# A nanobody against a DUF4160 protein, substitution by substitution

Our starting design was a 121-residue nanobody, seated against a helical stretch and a nearby loop of its target, a DUF4160 domain-containing protein from Caulobacteraceae. Every structure here was predicted, and every binding outcome was inferred from those models without any measurement.

Target sequence: MPTIAFFYGIAIRMYFNDHAPAHVHAYHGGLEARFDIATGKMIDGRLGRKQRKIVENWILMYGRELNAAWTAVRNDETPERIPGPDTDHDI

Starting nanobody: QLQLVESGGGLVQPGGSLRLSCAASGFTFSRYPMAWVRQPHGKGLEYIATIAPSADRTWYSDSVKGRFTISRDNAKNTLYLQMNSLKPEDTAMYYCARLRLIFTGFIIAYKGQGTQVTVSS

Here is the predicted structure of the unmutated complex.
Amino acid sequence: MPTIAFFYGIAIRMYFNDHAPAHVHAYHGGLEARFDIATGKMIDGRLGRKQRKIVENWILMYGRELNAAWTAVRNDETPERIPGPDTDHDI
Amino acid sequence: QLQLVESGGGLVQPGGSLRLSCAASGFTFSRYPMAWVRQPHGKGLEYIATIAPSADRTWYSDSVKGRFTISRDNAKNTLYLQMNSLKPEDTAMYYCARLRLIFTGFIIAYKGQGTQVTVSS
């Protein structure tokens, strides 16, 4: 289960050979939710309100990269890591 | 070092067009959302257009929607703003910005020095 991004204490992960539609799992504070990559919307599960909002916006901003990562995990390949919202602090 | 250098501003008559460019260096340009923001003299900043890292999504303020087009060339590390049907109220300093997403929305992480656009008879 590769972690493809980590920001604000939120881990974003994908599962190999997961079922459509393309989605990610977000983990924060013991909570887990699944988000649709195409729409950025939460499919099920729970997160804190502000964590949900930033994940939704992040997904919409990095949709192409997330679709590429989904394709990689569907092919049993390691997906590329995707920048979090605060990556300018890492330069 | 991180640099954003805007160019292409100038004086133009109402109804005219301009194309702004922003040369980016010192960071991996293709990984970051970018924006054009403007500041009319003596007023605050206005976000006018935003583009996703891979250019697959764009957003525009109502004041410029339909007249301005944001684009990027990730191979050339360049951000563009095509400005058509210019109006006097478009007169402002225009800035290229690298955005950061926080829980309340997008903020400017870095901003260039700007290029002046003046629309007048």
């Amino acid at each position: 289960m590769p972690t493809i991004a980590f920001f604000y204490g939120i881990a974003i992960r994908m599962y190999f050979n997961d079922h459509a539609p393309a989605h990610v799992h977000a983990y924060h504070g013991g909570l887990e939710a699944r988000f649709d990559i195409a729409t950025g919307k939460m499919i099920d599960g729970r997160l804190g309100r502000k964590q949900r909002k930033i994940v939704e916006n992040w997904i919409l901003m990095y949709g192409r990269e997330l679709n590429a990562a989904w394709t990689a995990v569907r092919n049993d390949e390691t997906p590329e890591r995707i920048p979090g919202p605060d990556t300018d602090h890492d330069i | 070092q991180l640099q954003l250098v805007e160019s292409g501003g100038g004086l133009v008559q109402p109804g005219g067009s301009l194309r702004l460019s922003c040369a980016a260096s010192g960071f991996t340009f293709s990984r970051y959302p970018m924006a054009w923001v403007r500041q009319p003299h003596g007023k605050g900043l206005e976000y006018i257009a935003t583009i996703a890292p891979s250019a697959d999504r764009t957003w525009y303020s109502d004041s410029v929607k339909g007249r301005f087009t944001i684009s990027r060339d990730n191979a050339k590390n360049t951000l563009y703003l095509q400005m058509n049907s210019l109006k006097p109220e478009d007169t402002a300093m225009y800035y290229c910005a690298r955005l950061r997403l926080i829980f309340t929305g997008f903020i400017i992480a870095y901003k260039g020095q700007g290029t002046q656009v003046t629309v007048s008879s």

Residue numbers run sequentially along each chain, not by an antibody scheme. The binder's Pro33, Ala52, Pro53, Trp59 and Phe106 gathered around target Met61. Of its three binding loops, CDR1 met target Tyr62 and Pro83, CDR2 hydrogen-bonded to Leu60, Arg64 and Glu65, and CDR3 reached from target Lys50 across to the loop around Asp88.

## R31H

As a result of R31H, predicted affinity held. In CDR1, histidine did what arginine had done, resting against target Pro83 and hydrogen-bonding to Tyr62 through its backbone, which needs no particular side chain. The starting design remained the running best.

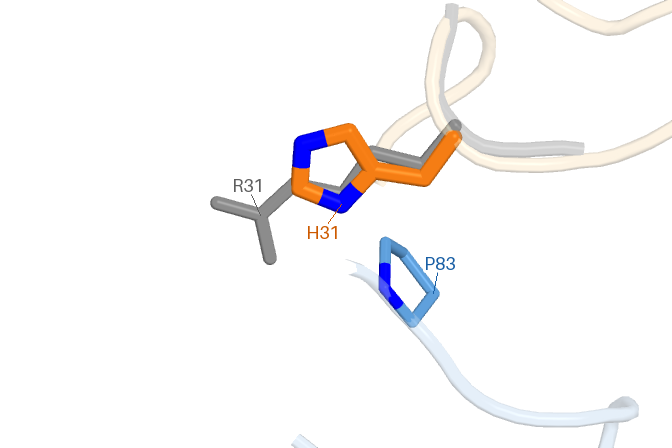
R31H beside target Pro83, with the old side chain gray, the new one orange and the target blue. Throughout, dashed lines are the polar contacts of just the one model drawn; the discussion ignores those that don't recur across predictions.

## A52S

The computed call for A52S was that binding stayed flat. Serine lay against target Met61 just as alanine had, so this CDR2 position apparently had room for a hydroxyl but little use for one. Alanine stayed.

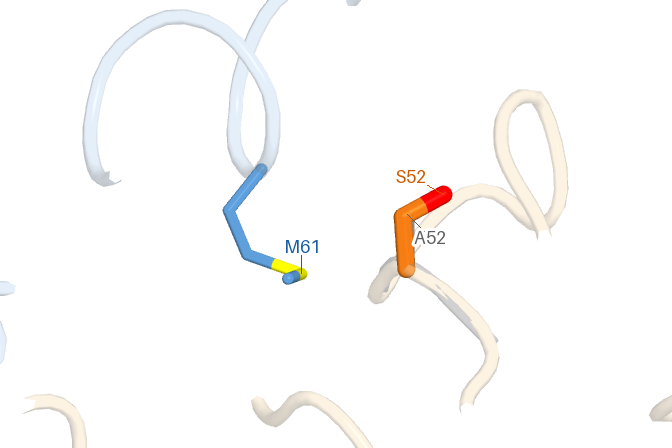
A52S next to target Met61.

## F27S+R57H+L101V+F103Y

For this binder, F27S+R57H+L101V+F103Y hindered predicted binding and was set aside. His57 only grazed target Leu60, losing arginine's hydrogen bond to that backbone. In CDR3, the shorter Val101 traded target Ile54 for Met61, while Tyr103 kept Lys50 and picked up Ile54. The backbones of binder Ile102 and Tyr103 also bonded to target Asn57. Position 27 made no lasting contact either way. New contacts were evidently not enough, though no single substitution could be blamed.

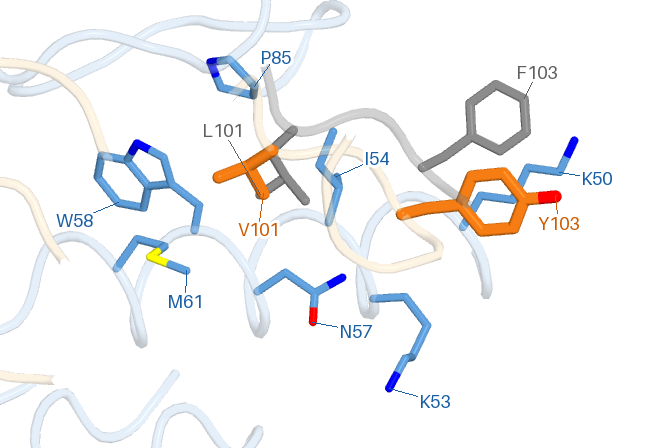
L101V and F103Y among target Lys50, Ile54, Asn57, Trp58, Met61 and Pro85.

## Y32N+Y110R

With Y32N+Y110R, modelled affinity was neither gained nor lost. Binder Tyr32 had only brushed target Tyr62 and Thr87, and binder Tyr110 had leaned on Asp88. Neither replacement held a contact, even though arginine could in principle pair with that aspartate. Both rings looked dispensable, but the running best was unchanged.

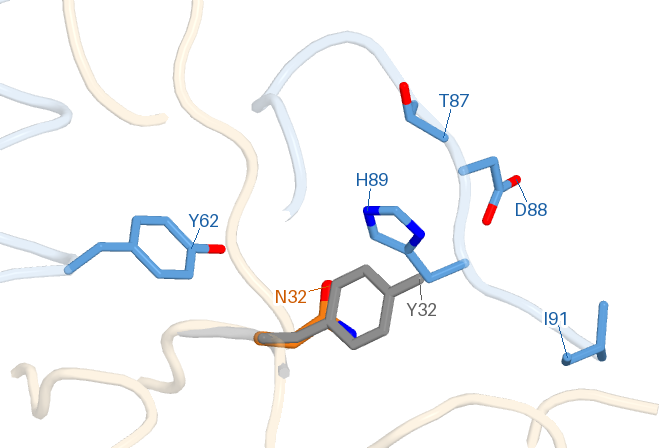
Y32N with target Tyr62, Thr87, Asp88 and His89.

## R98S

After R98S, expected affinity stayed about level. At the base of CDR3, Arg98 had hardly reached target Asp88, whereas serine sat against His89 and hydrogen-bonded to it. Binder Phe27 and Tyr32 also met that histidine, and Arg31 formed a salt bridge with target Asp90. Contacts so near the chain's end may be too mobile to add much. The substitution was not kept.

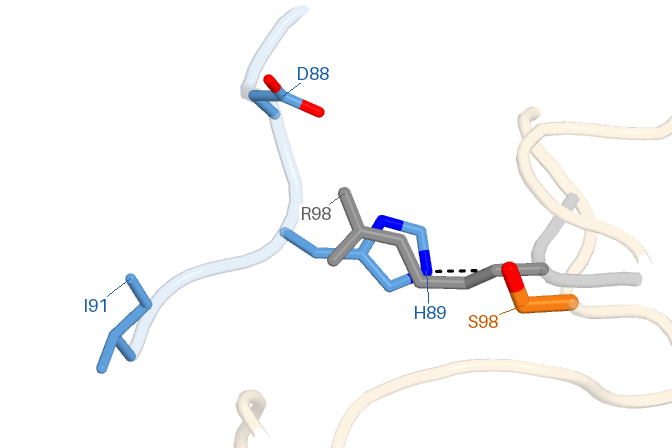
R98S near target Asp88, His89 and Ile91.

## P33G+A52L+R57F+G105K

The prediction for P33G+A52L+R57F+G105K was that binding went sharply down, and the variant was dropped. It could not be placed reliably, so we have only the old contacts: Pro33 and Ala52 on target Met61, Arg57 on target Leu60, and nothing steady for Gly105. Glycine could have loosened the pocket, leucine could have crowded it, and phenylalanine cannot supply arginine's hydrogen bond. These possibilities were not separated.

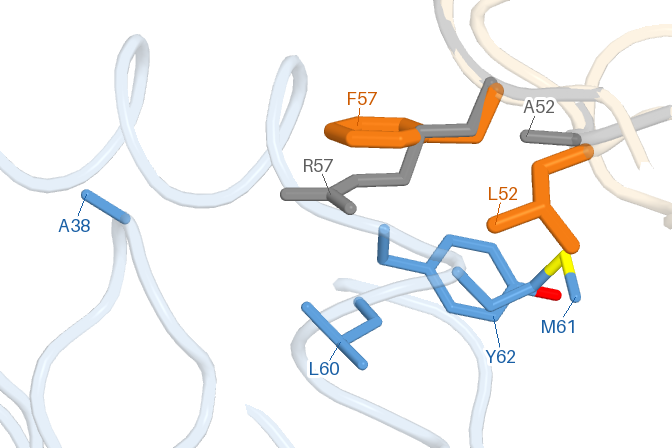
R57F and A52L laid onto the earlier design's pose, with target Ala38, Leu60, Met61 and Tyr62.

## R57W

On its own, R57W hindered modelled binding. Arginine had lain along target Leu60 and donated a hydrogen bond to its backbone; tryptophan did neither and merely skimmed Met61. This edge of the site seemed to suit a long, flexible donor better than a rigid ring, and Arg57 stayed.

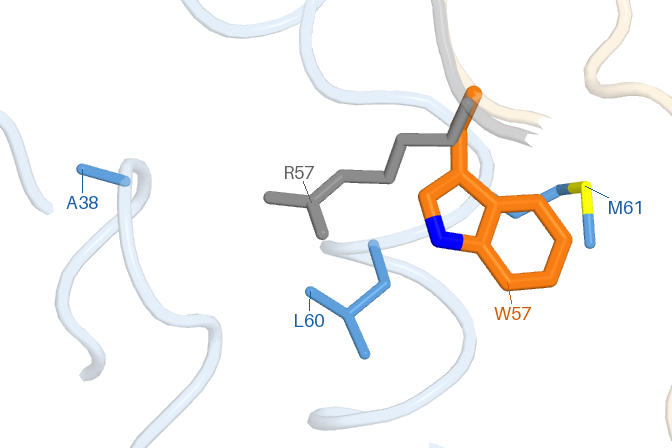
R57W beside target Ala38, Leu60 and Met61.

## R31H+Y32N+D56N+F106P

As a result of R31H+Y32N+D56N+F106P, predicted affinity toward the target fell, and the set was rejected. His31 preserved its predecessor's contacts, Asn32 gave up faint ones, and Pro106 left target Met61. Binder Asp56 had rested on target Arg64 and bonded to its backbone, but Asn56 scarcely touched it. Removing a negative charge beside an arginine was a plausible cost, although it was not tested alone.

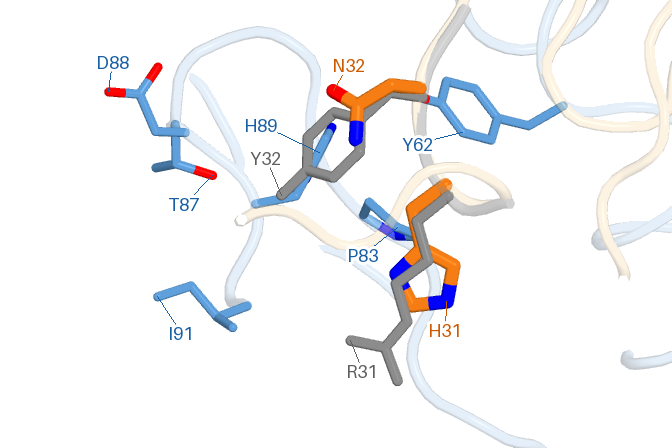
R31H and Y32N with target Tyr62, Pro83, Thr87 and Asp88.

## G26L

Following G26L, computed affinity held. Neither glycine nor leucine at the start of CDR1 kept contact with the target, so the extra hydrophobic surface presumably had no partner. The starting design was still the running best.

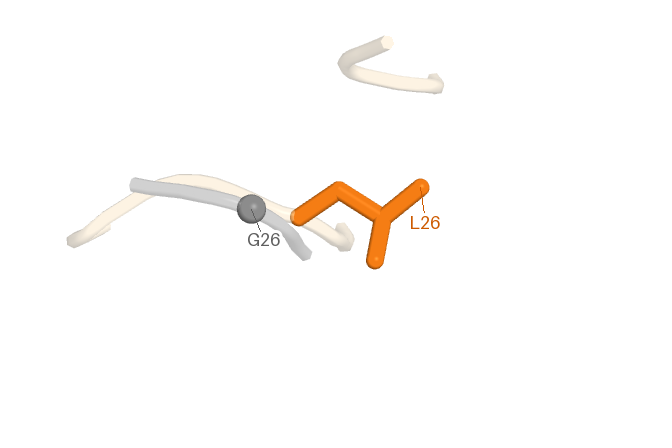
G26L, with no target residue close enough to draw.

## T28H+Y32N+S54A+F106P

For T28H+Y32N+S54A+F106P, the call was that predicted binding went up, making this variant the running best. His28 gained a contact with target Asp90, and Asn32 just brushed Asp88. Ala54 lost serine's hydrogen bond to target Glu65 but kept its packing and backbone bond with Arg64, so the hydroxyl looked expendable.

Pro106 again left target Met61, while binder Leu101 shifted from Ile54 onto that methionine and binder Trp59 added Leu60. The gain may have reflected this repacking, but it belonged to the set. Since Y32N and F106P had also appeared in the losing variant with D56N, suspicion of D56N grew.

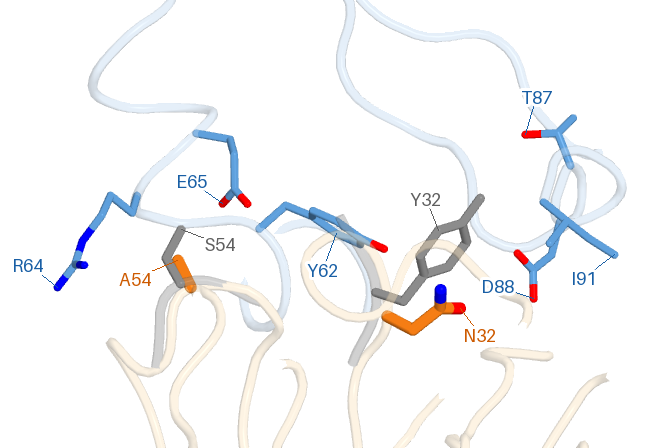
S54A and Y32N with target Tyr62, Arg64, Glu65, Thr87 and Asp88.

## N32Q+R98P+F103N+G105A

In this background, N32Q+R98P+F103N+G105A severely hindered predicted binding and was discarded. Arg98 had by now formed a salt bridge with target Asp88, which proline could not make. Asn103 still met target Lys50, Gln32 made only glancing contacts, and Ala105 lost a faint one with Asn57.

Elsewhere, binder Arg31 lost its bond to target Tyr62, and Leu101 came off Met61. New contacts, mostly with target Ile91, did not compensate. Proline at the base of CDR3 may have disturbed the loops, though its effect was not isolated.

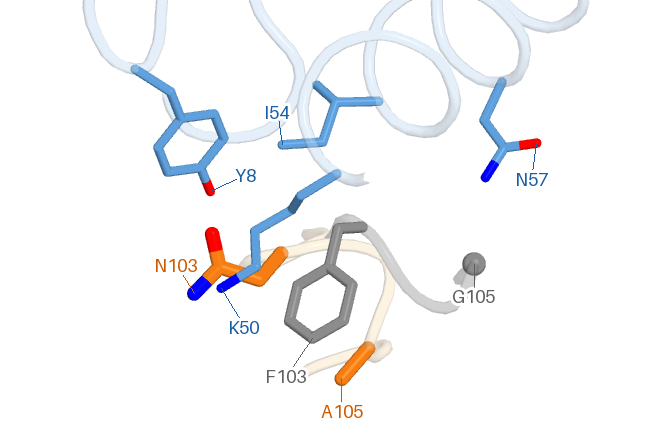
F103N and G105A near target Tyr8, Lys50, Ile54 and Asn57.

## P53Y

With P53Y, a great deal of predicted affinity was lost, and no dependable pose emerged. Binder Pro53 had fitted against target Met61 and Tyr62. Tyrosine probably demanded too much room there, while also removing proline's restraint on the CDR2 turn. Proline was retained.

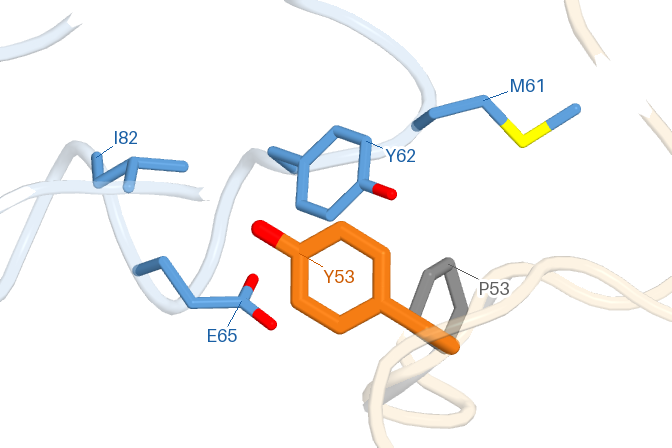
P53Y laid onto the earlier design's pose, with target Met61, Tyr62, Glu65 and Ile82.

## A52S+F103Y

As a result of A52S+F103Y, expected affinity decreased, and neither was adopted. Ser52 stayed on target Met61, and Tyr103 kept Lys50 while adding a backbone bond to Asn57, but binder Trp59 slipped off target Leu60. A52S had been neutral earlier, which pointed toward the tyrosine, although the background had since changed.

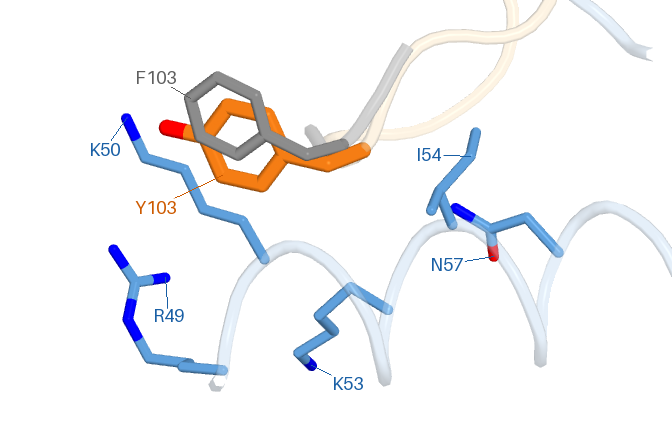
F103Y among target Arg49, Lys50, Lys53, Ile54 and Asn57.

## W59L+R98K

The modelled verdict on W59L+R98K was that binding went down. At the end of CDR2, leucine failed to reach target Leu60 and Met61, both of which the broad tryptophan ring had covered. Lys98 kept the positive charge but not the salt bridge to target Asp88. Either loss could have mattered, and the running best stood.

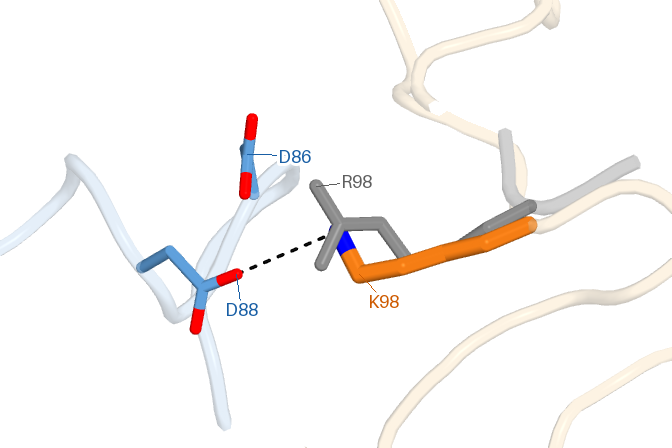
R98K beside target Asp86 and Asp88.

## H28T+I107E

For this binder, H28T+I107E helped predicted binding, and both were carried forward. Restoring Thr28 removed a contact with target Asp90, while position 107 in CDR3 had no steady partner before or after. The contacts did not explain the gain, but His28 was evidently not needed to sustain the earlier one.

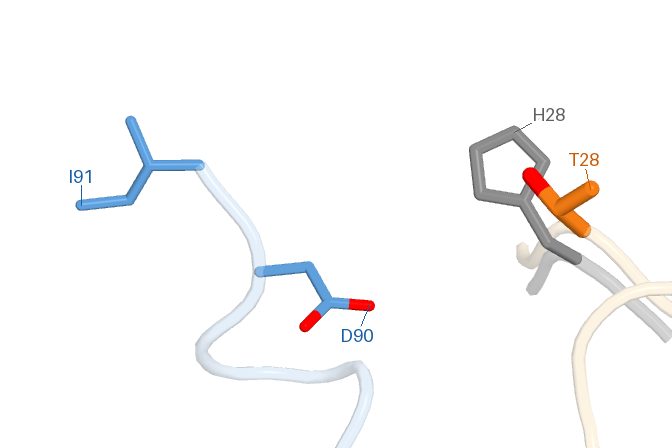
H28T near target Asp90 and Ile91.

## R31H

With R31H in this background, predicted affinity was gained, and the variant became the running best. Histidine again kept the backbone bond to target Tyr62 and the contact with Pro83. Binder Arg57 lost a bond it had acquired to the backbone of target Ala38, which hardly explained an improvement. The same substitution had been neutral at the start, so its value seemed to depend on the other changes.

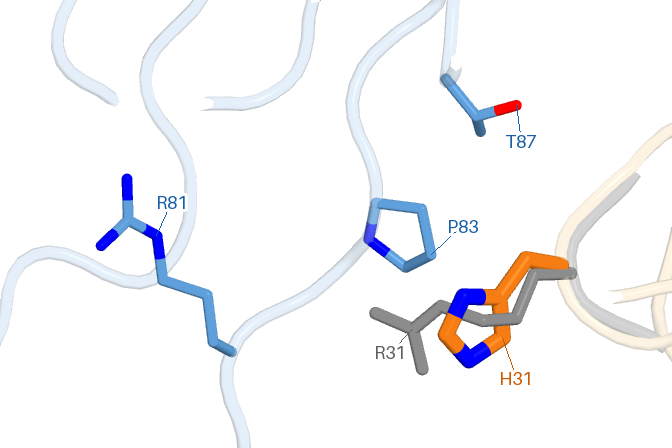
R31H with target Arg81, Pro83 and Thr87.

## P33K+P53F

After P33K+P53F, computed affinity decreased steeply, and the variant, which had no trustworthy pose, was rejected. Both prolines had touched target Met61, and Pro53 had also met Tyr62. A long charged chain and a bulky ring probably could not fit this close, nonpolar patch, echoing P53Y.

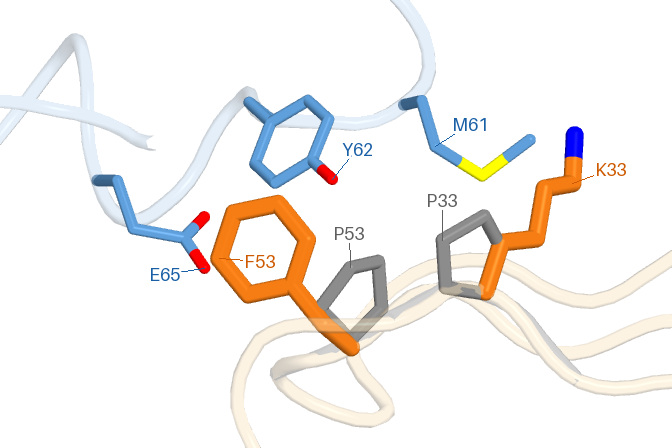
P53F and P33K laid onto the earlier design's pose, with target Met61, Tyr62 and Glu65.

## The final design: R31H+Y32N+S54A+F106P+I107E

The best design overall carried R31H+Y32N+S54A+F106P+I107E. It was predicted to bind far better than the start, with a confidently modelled interface.

Final sequence: QLQLVESGGGLVQPGGSLRLSCAASGFTFSHNPMAWVRQPHGKGLEYIATIAPAADRTWYSDSVKGRFTISRDNAKNTLYLQMNSLKPEDTAMYYCARLRLIFTGPEIAYKGQGTQVTVSS

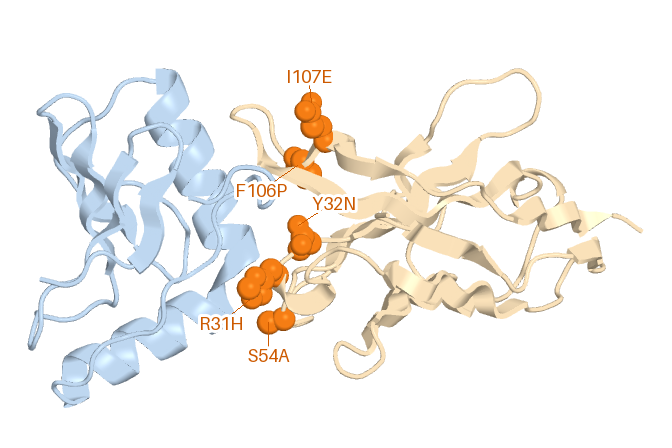
The final complex, with the target pale blue, the binder pale orange and side chains that differ from the start as orange spheres.

So what did this target want? Above all, the predictions favored a close fit around target Met61: prolines at binder positions 33 and 53, a small residue at 52 and a broad tryptophan at 59. Binder Leu101 completed that surface, spanning target Trp58, Met61 and Pro85.

Around this center, they favored designs with Asp56 against target Arg64, a long Arg57 along target Leu60, and Arg98 paired with target Asp88. Binder Phe103 lay on Lys50, Arg100 met Asp86, and Asn32 ended up bonded to Thr87. Several hydrogen bonds came from the binder's backbone: His31 to target Tyr62, Ala54 to Arg64, Leu101 to Pro85, and Ile102 and Phe103 to Asn57.

The predictions argued most directly against aromatic bulk at binder positions 53 and 57. Variants replacing Pro33, Asp56, Trp59 or Phe103, or breaking the established Arg98 salt bridge, also fared worse, though always with other substitutions alongside. Extra contacts with the target's tail, from His89 to Ile91, brought no dependable predicted benefit; the favored designs kept the compact pocket around Met61 and the charged partners beside it.